# Fitting a two-helix minibinder to a Roseibacillus nucleoid-associated protein

This site asks a binder to cover oily side chains without stranding the charges beside them. The target, nucleoid-associated protein GCM10007100_28140 from Roseibacillus, offers two helical stretches in which leucine, methionine and alanine mix with lysine, arginine and glutamate. All structures and outcomes here come from computational prediction, not measurement, and real binding may differ.

Target sequence: MNIAKLMEQAKKLQEAQADLSSKTVEASDPSGKVTVVANGAGEIQSLTIDPAIVSADDTEFLQNLVMSTCNSALKEARESAAKDMAANLNIPGLG

Starting design, 72 residues: SLPAEVRALVRGLKKNVRSLKQTRGEYRAAKAKIPDKGSADWKEKKRIIRAPEKFIRQHEKVIKGLEEYLAQ

Backbone model:
């Protein structure tokens, strides 16, 4: 396969991944005090924390809640991306 | 330069593969936790896993070709 064709196929794959990455998923903790938005490429787009749960006396609780919410958002975003790929994946020449 | 462009494409495709492998792993783990291997939920997870697996193979094929070009 010549190099020009390989580069075109690479660009098509990057475009397909970019389309999946433009989609976001929002996750919150059960109380709705931490909200994370993530994309299908595994990037966190935003993190929001309700000031009501911010306490200098208990930072471990906040840290655990934020980490848990981030992990949930990233997992949900990747699962959504996989469903979209399953429904619509079609890259010419790559079968 | 052309080799620099090719190297940039290889880096981008490899980044995509890492993300896709994470997605594949999450789906495999979720499928493994379903007790009824014939259920609709299990079958749906099995079907959905095929897409990231195919996408990974497509990426790896193109990466191999680009790296062979760079090795010349």
């Amino acid at each position: 396969m010549n190099i020009a064709k390989l580069m075109e196929q690479a660009k098509k794959l990057q475009e397909a991944q970019a389309d999946l990455s433009s989609k976001t998923v929002e996750a919150s903790d059960p109380s709705g005090k931490v909200t994370v938005v993530a994309n299908g490429a595994g990037e966190i787009q935003s993190l929001t924390i309700d000031p009501a749960i911010v306490s200098a006396d208990d930072t471990e609780f906040l840290q655990n809640l934020v980490m848990s919410t981030c992990n949930s958002a990233l997992k949900e975003a990747r699962e959504s991306a996989a469903k979209d790929m399953a429904a619509n994946l079609n890259i010419p020449g790559l079968g | 330069s052309l080799p620099a462009e090719v190297r940039a494409l290889v880096r981008g495709l490899k980044k995509n593969v890492r993300s896709l492998k994470q997605t594949r792993g999450e789906y495999r783990a979720a499928k493994a936790k379903i007790p009824d291997k014939g259920s609709a939920d299990w079958k749906e997870k099995k079907r959905i896993i095929r897409a990231p697996e195919k996408f990974i193979r497509q990426h790896e094929k193109v990466i191999k070709g680009l790296e062979e070009y760079l090795a010349q």

At the start, binder L2, V6, L9, L13, V62, L66 and Y69 meet the target's N-terminal helix. Binder E26, Y27, I48 and A51 meet its C-terminal helix, and F55 spans both. Every mutation is made in the binder, and each mutant is compared with the current lead, initially the starting design.

## 1. L9Y

With L9Y, the modelled interaction is essentially unchanged. Leucine, on helix 1, rests against target M7 and A10. The larger tyrosine keeps both and reaches K11 and Q14, but touching these flexible polar side chains seems to add little. Leucine stays.

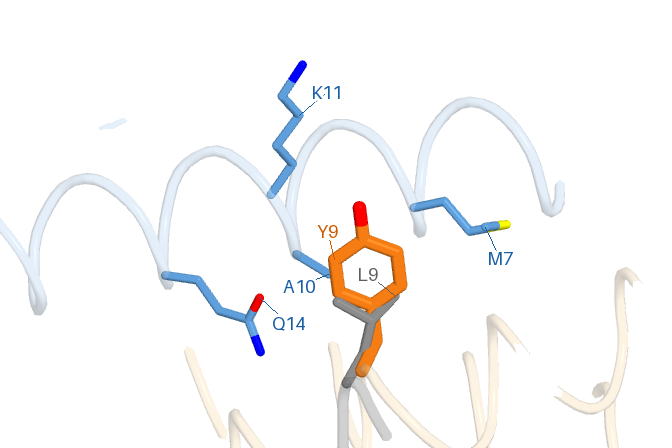
L9Y beside target M7, A10, K11 and Q14, with the old side chain gray, the new one orange and target residues blue. Dashes in these pictures mark polar contacts in a single prediction; only those that persist from model to model count as bonds in the text.

## 2. Y27F

Y27F strengthens the modelled interaction. The helix 1 tyrosine lies against target E79 and A82; phenylalanine keeps these and adds R78, while binder I48 loses touch with A82. Without its hydroxyl, the ring may sit more easily against alanine and the hydrocarbon stems of the charged residues. This mutant becomes the current lead.

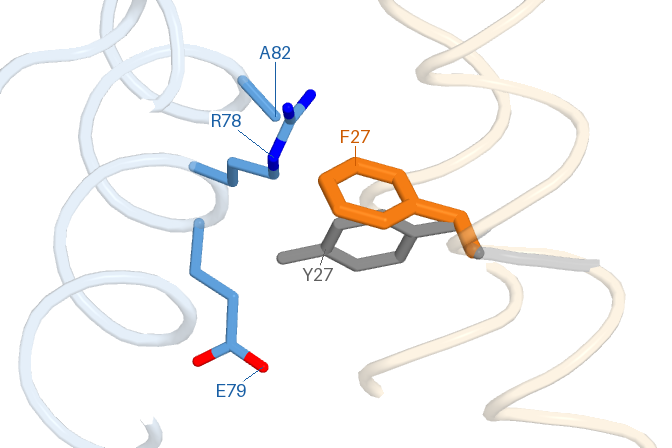
Y27F with target R78, E79 and A82, the old binder superimposed on the new pose.

## 3. L9Y

Tried again alongside F27, L9Y leaves the modelled interaction about level. Tyrosine once more extends the contact from target M7 and A10 to K11 and Q14, and is not kept.

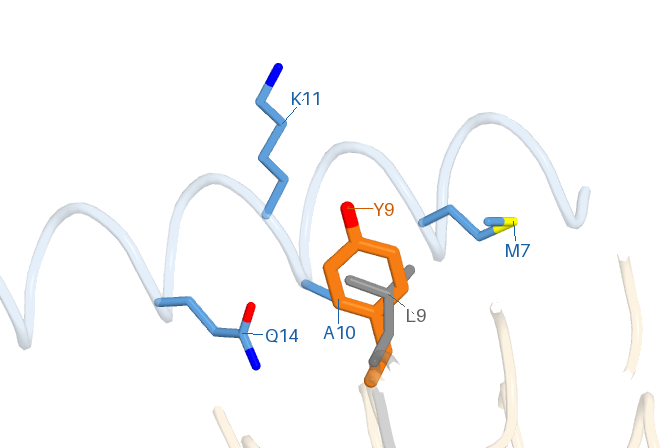
L9Y near target M7, A10, K11 and Q14.

## 4. L66M

L66M makes no appreciable difference to the modelled interaction. On helix 2, leucine touches target L6. The longer methionine also reaches M7 and A10, and binder V62 picks up L6. Either hydrophobic residue apparently serves, and leucine remains.

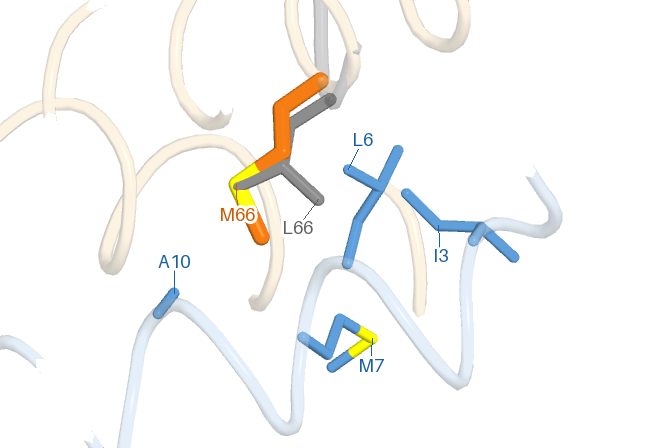
L66M with target I3, L6, M7 and A10.

## 5. L20I

The modelled interaction holds steady with L20I. The helix 1 leucine leans on target M85, whereas isoleucine, branched nearer the backbone, only grazes Q17. That M85 contact appears dispensable, though the current lead retains it.

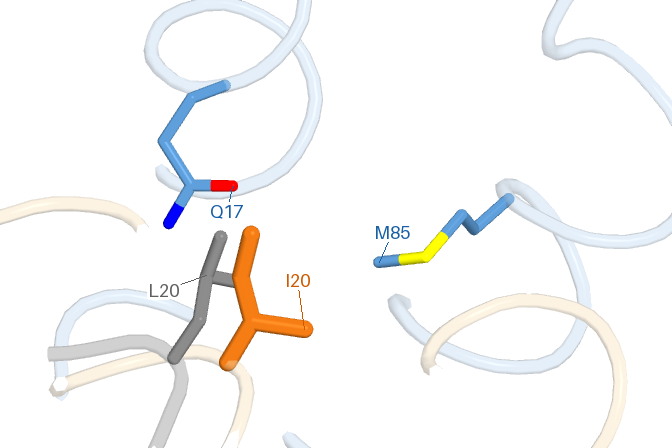
L20I with target Q17 and M85.

## 6. P52L and F55N

Together, P52L and F55N make the modelled interaction stronger. Both lie in helix 2. Proline touches target M85, and leucine covers A82 as well. Phenylalanine contacts target L13, A16, Q17, M85 and L89, of which the small, polar asparagine keeps only M85.

Elsewhere, binder I48 regains A82 and L9 reaches K11. Binder A51 loses M85, K45 loses its salt bridge to target E79, and E26 comes near that like-charged glutamate.

Replacing proline may steady the helix, and removing the ring may let the surfaces settle differently. Neither mutation is tested alone, so the credit cannot be divided. Both enter the current lead.

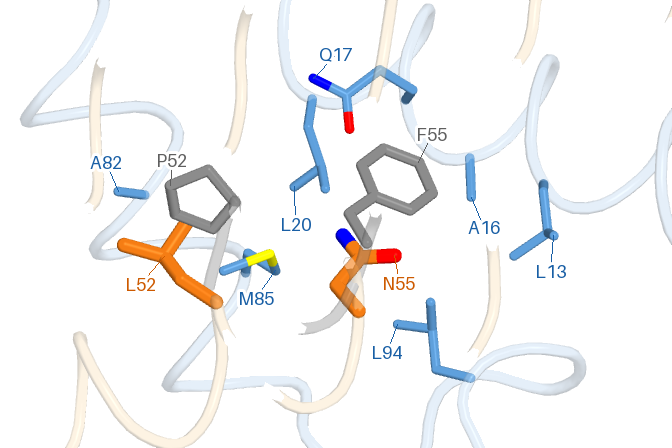
P52L and F55N with target L13, A16, Q17, L20, A82, M85 and L94.

## 7. L9Y

In this new background, L9Y again leaves the modelled interaction much as it was. Leucine already touches target M7, A10 and K11, so tyrosine adds only Q14. It is set aside.

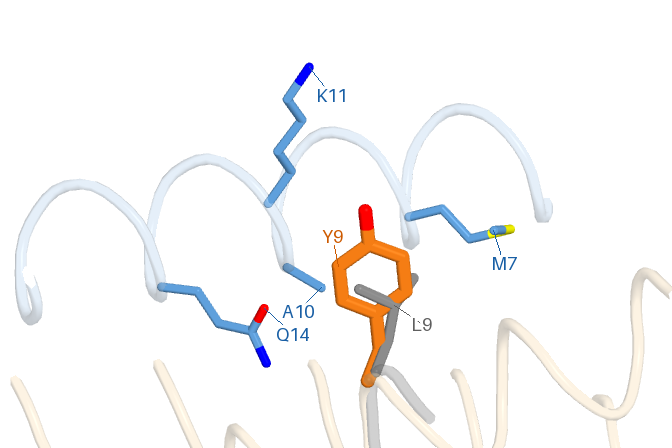
L9Y against target M7, A10, K11 and Q14.

## 8. Q58T

Q58T yields a modelled interaction of similar strength. The helix 2 glutamine hydrogen-bonds to the backbone of target G93 and touches G93 and L94. The shorter threonine meets target L13 instead. The exchange may balance out, or a bond to the probably mobile tail may be worth little. Glutamine stays.

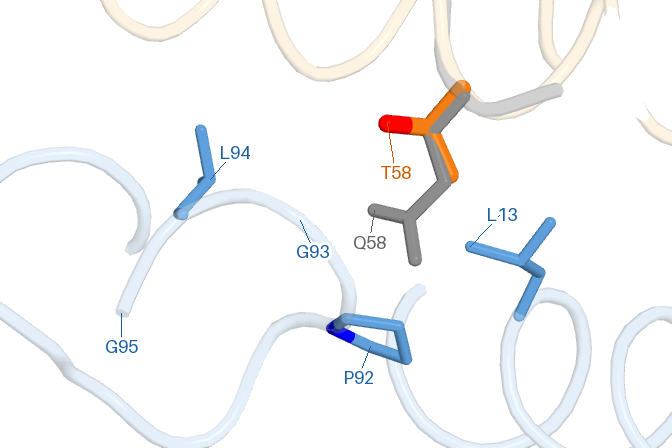
Q58T with target L13, P92, G93, L94 and G95.

## 9. K54L

K54L neither strengthens nor weakens the modelled interaction noticeably. In the current lead this helix 2 lysine only skims target L89 and L94, and leucine only skims I91. A hydrophobic side chain presumably gains little without closer packing, and lysine remains.

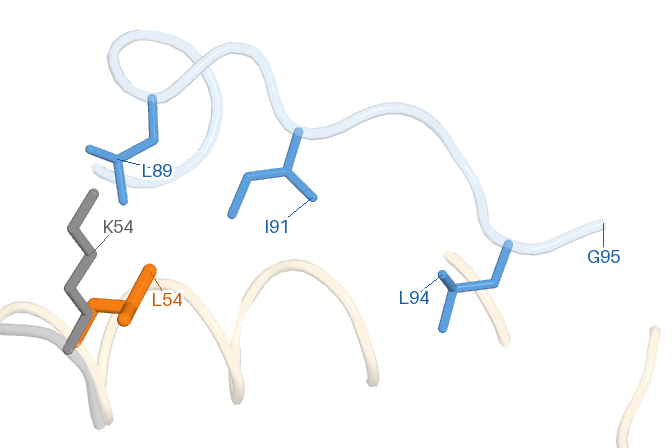
K54L near target L89, I91, L94 and G95.

## 10. E44L and L52K

The modelled interaction gets weaker with E44L and L52K, both in helix 2. Leucine at 44 rests on target K83, which glutamate scarcely reaches, but removes a charge complementary to it. Lysine at 52 keeps M85 and loses A82. Binder I48 also loses K83, and E26 is no longer close to target E79.

Placing a charge against the nonpolar A82/M85 patch is a plausible cost, although this pair cannot isolate it. Neither mutation is kept.

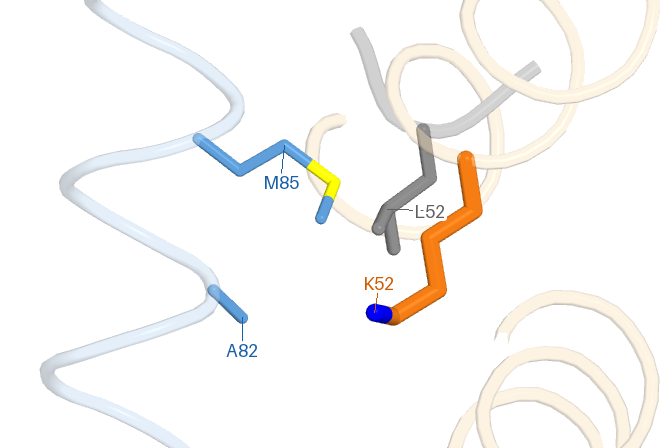
L52K with target A82 and M85.

## 11. V6M

V6M leaves the modelled interaction about the same. Valine and methionine both meet target I3 and M7 from helix 1, so the extra length finds no new partner. Valine stays.

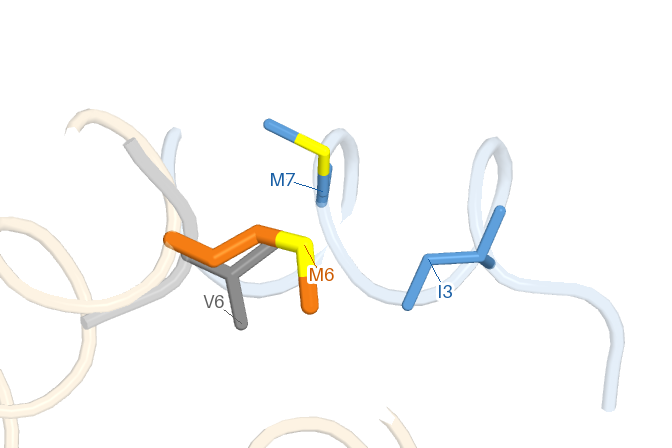
V6M with target I3 and M7.

## 12. E5L

After E5L, the modelled interaction shows no real change. Either residue only brushes target M7 from helix 1, suggesting a peripheral position. Elsewhere, binder E44 gains a salt bridge to target K83 and L9 loses K11. The mutation is not adopted.

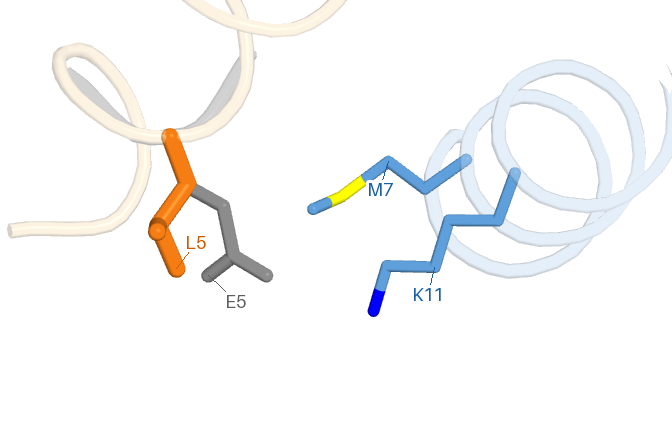
E5L near target M7 and K11.

## 13. L9G

L9G has little effect on the modelled interaction. Glycine gives up leucine's packing on target M7, A10 and K11 and has only a faint contact with Q14. Binder L66 gains M7 while L2 loses it. The contacts do not readily explain this tolerance, but with tyrosine also neutral, position 9 seems not to set the predicted strength. Leucine remains.

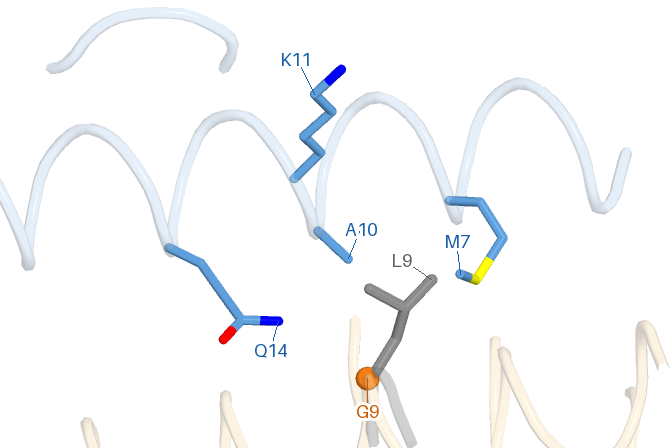
L9G with target M7, A10, K11 and Q14.

## 14. G12A

The modelled interaction is comparable with G12A. Alanine generally suits a helix better, but here on helix 1 it, like glycine, hardly reaches target Q14. Binder L13 also loses contact with target L13. Glycine stays.

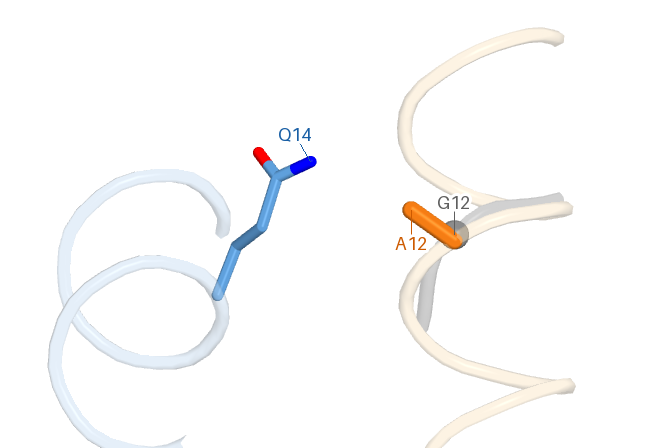
G12A near target Q14.

## 15. R47K

R47K keeps the modelled interaction at about the same strength. This helix 2 swap preserves both the positive charge and a glancing contact with target A86. Arginine is retained.

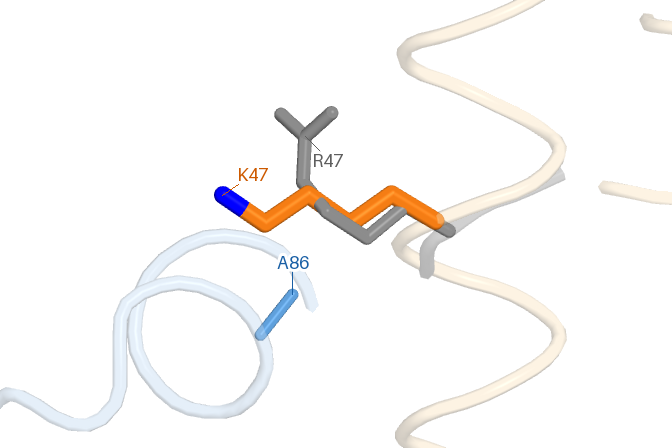
R47K near target A86.

## 16. Q22F

With Q22F, the modelled interaction grows stronger. The helix 1 glutamine scarcely meets target R78, while phenylalanine lies against it. An aromatic face can cover arginine's stem or attract its flat, positive head, and either could account for the gain. This mutant becomes the current lead.

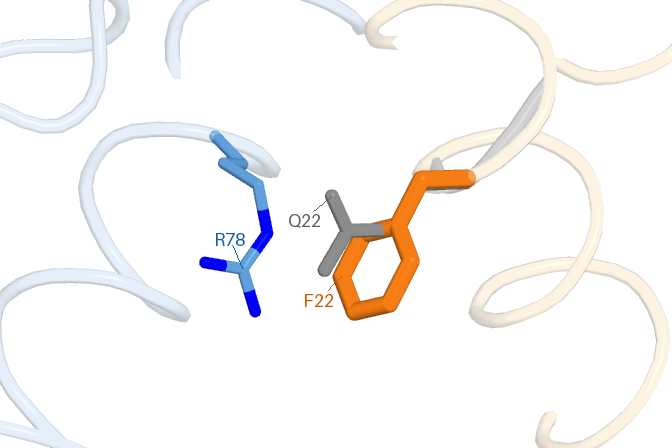
Q22F with target R78.

## 17. I48E

I48E weakens the modelled interaction. Isoleucine, on helix 2, sits against target A82, K83 and A86. Glutamate loses A82 and only grazes the others, with no salt bridge to K83. The site seems to need hydrocarbon against its alanines and lysine stem more than an opposite charge. Isoleucine stays.

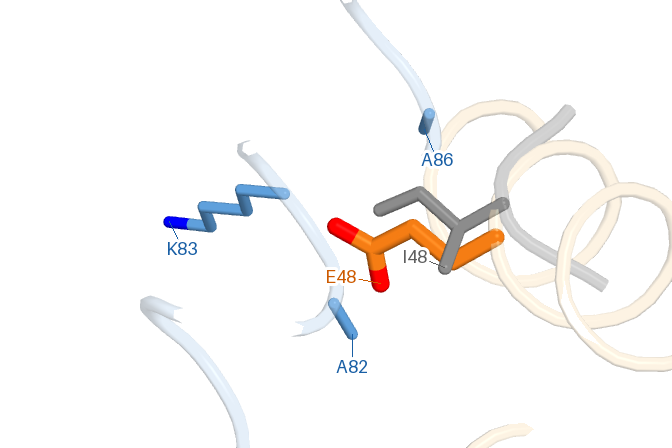
I48E with target A82, K83 and A86.

## The best design

The mutant from section 16 is the best overall, carrying Q22F, Y27F, P52L and F55N. Its modelled interaction is far stronger than the starting design's, and its interface is predicted with confidence.

Final sequence: SLPAEVRALVRGLKKNVRSLKFTRGEFRAAKAKIPDKGSADWKEKKRIIRALEKNIRQHEKVIKGLEEYLAQ

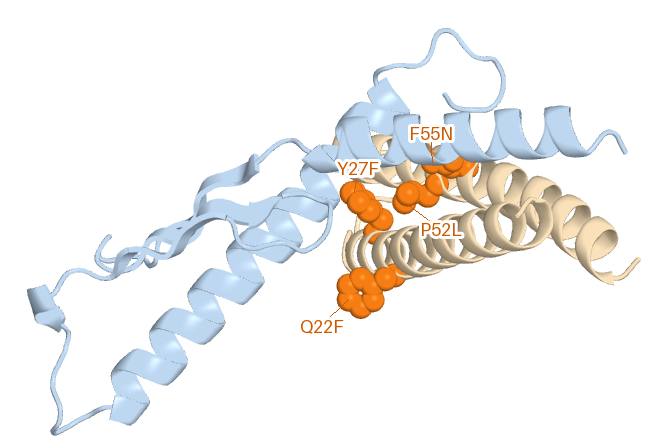
The whole final complex, with the target pale blue, the binder pale orange and side chains that differ from the start as orange spheres.

## What this target wants

The predictions favor nonpolar coverage of the target's C-terminal helix. Binder F22 lies on R78 and F27 on E79 and A82, so phenylalanine suits both positions. Aliphatic I48 covers A82, K83 and A86, with A51 also on A86. L52 and the small, polar N55 meet M85 and are supported only as a pair. Binder E26 forms a salt bridge with R78, and R47 hydrogen-bonds to the backbone of A86, although lysine does about as well at 47.

Along the target's N-terminal helix, binder L2, V6, L9, L13, V62, L66 and Y69 supply largely hydrophobic contact with I3, L6, M7, A10 and L13. Larger residues at 6, 9 or 66 bring no predicted gain, nor does leucine at the peripheral positions 5 and 54.

The predictions argue against glutamate at 48 and against combining lysine at 52 with leucine at 44. They favor keeping the side chains facing target A82, M85 and A86 uncharged and closely packed.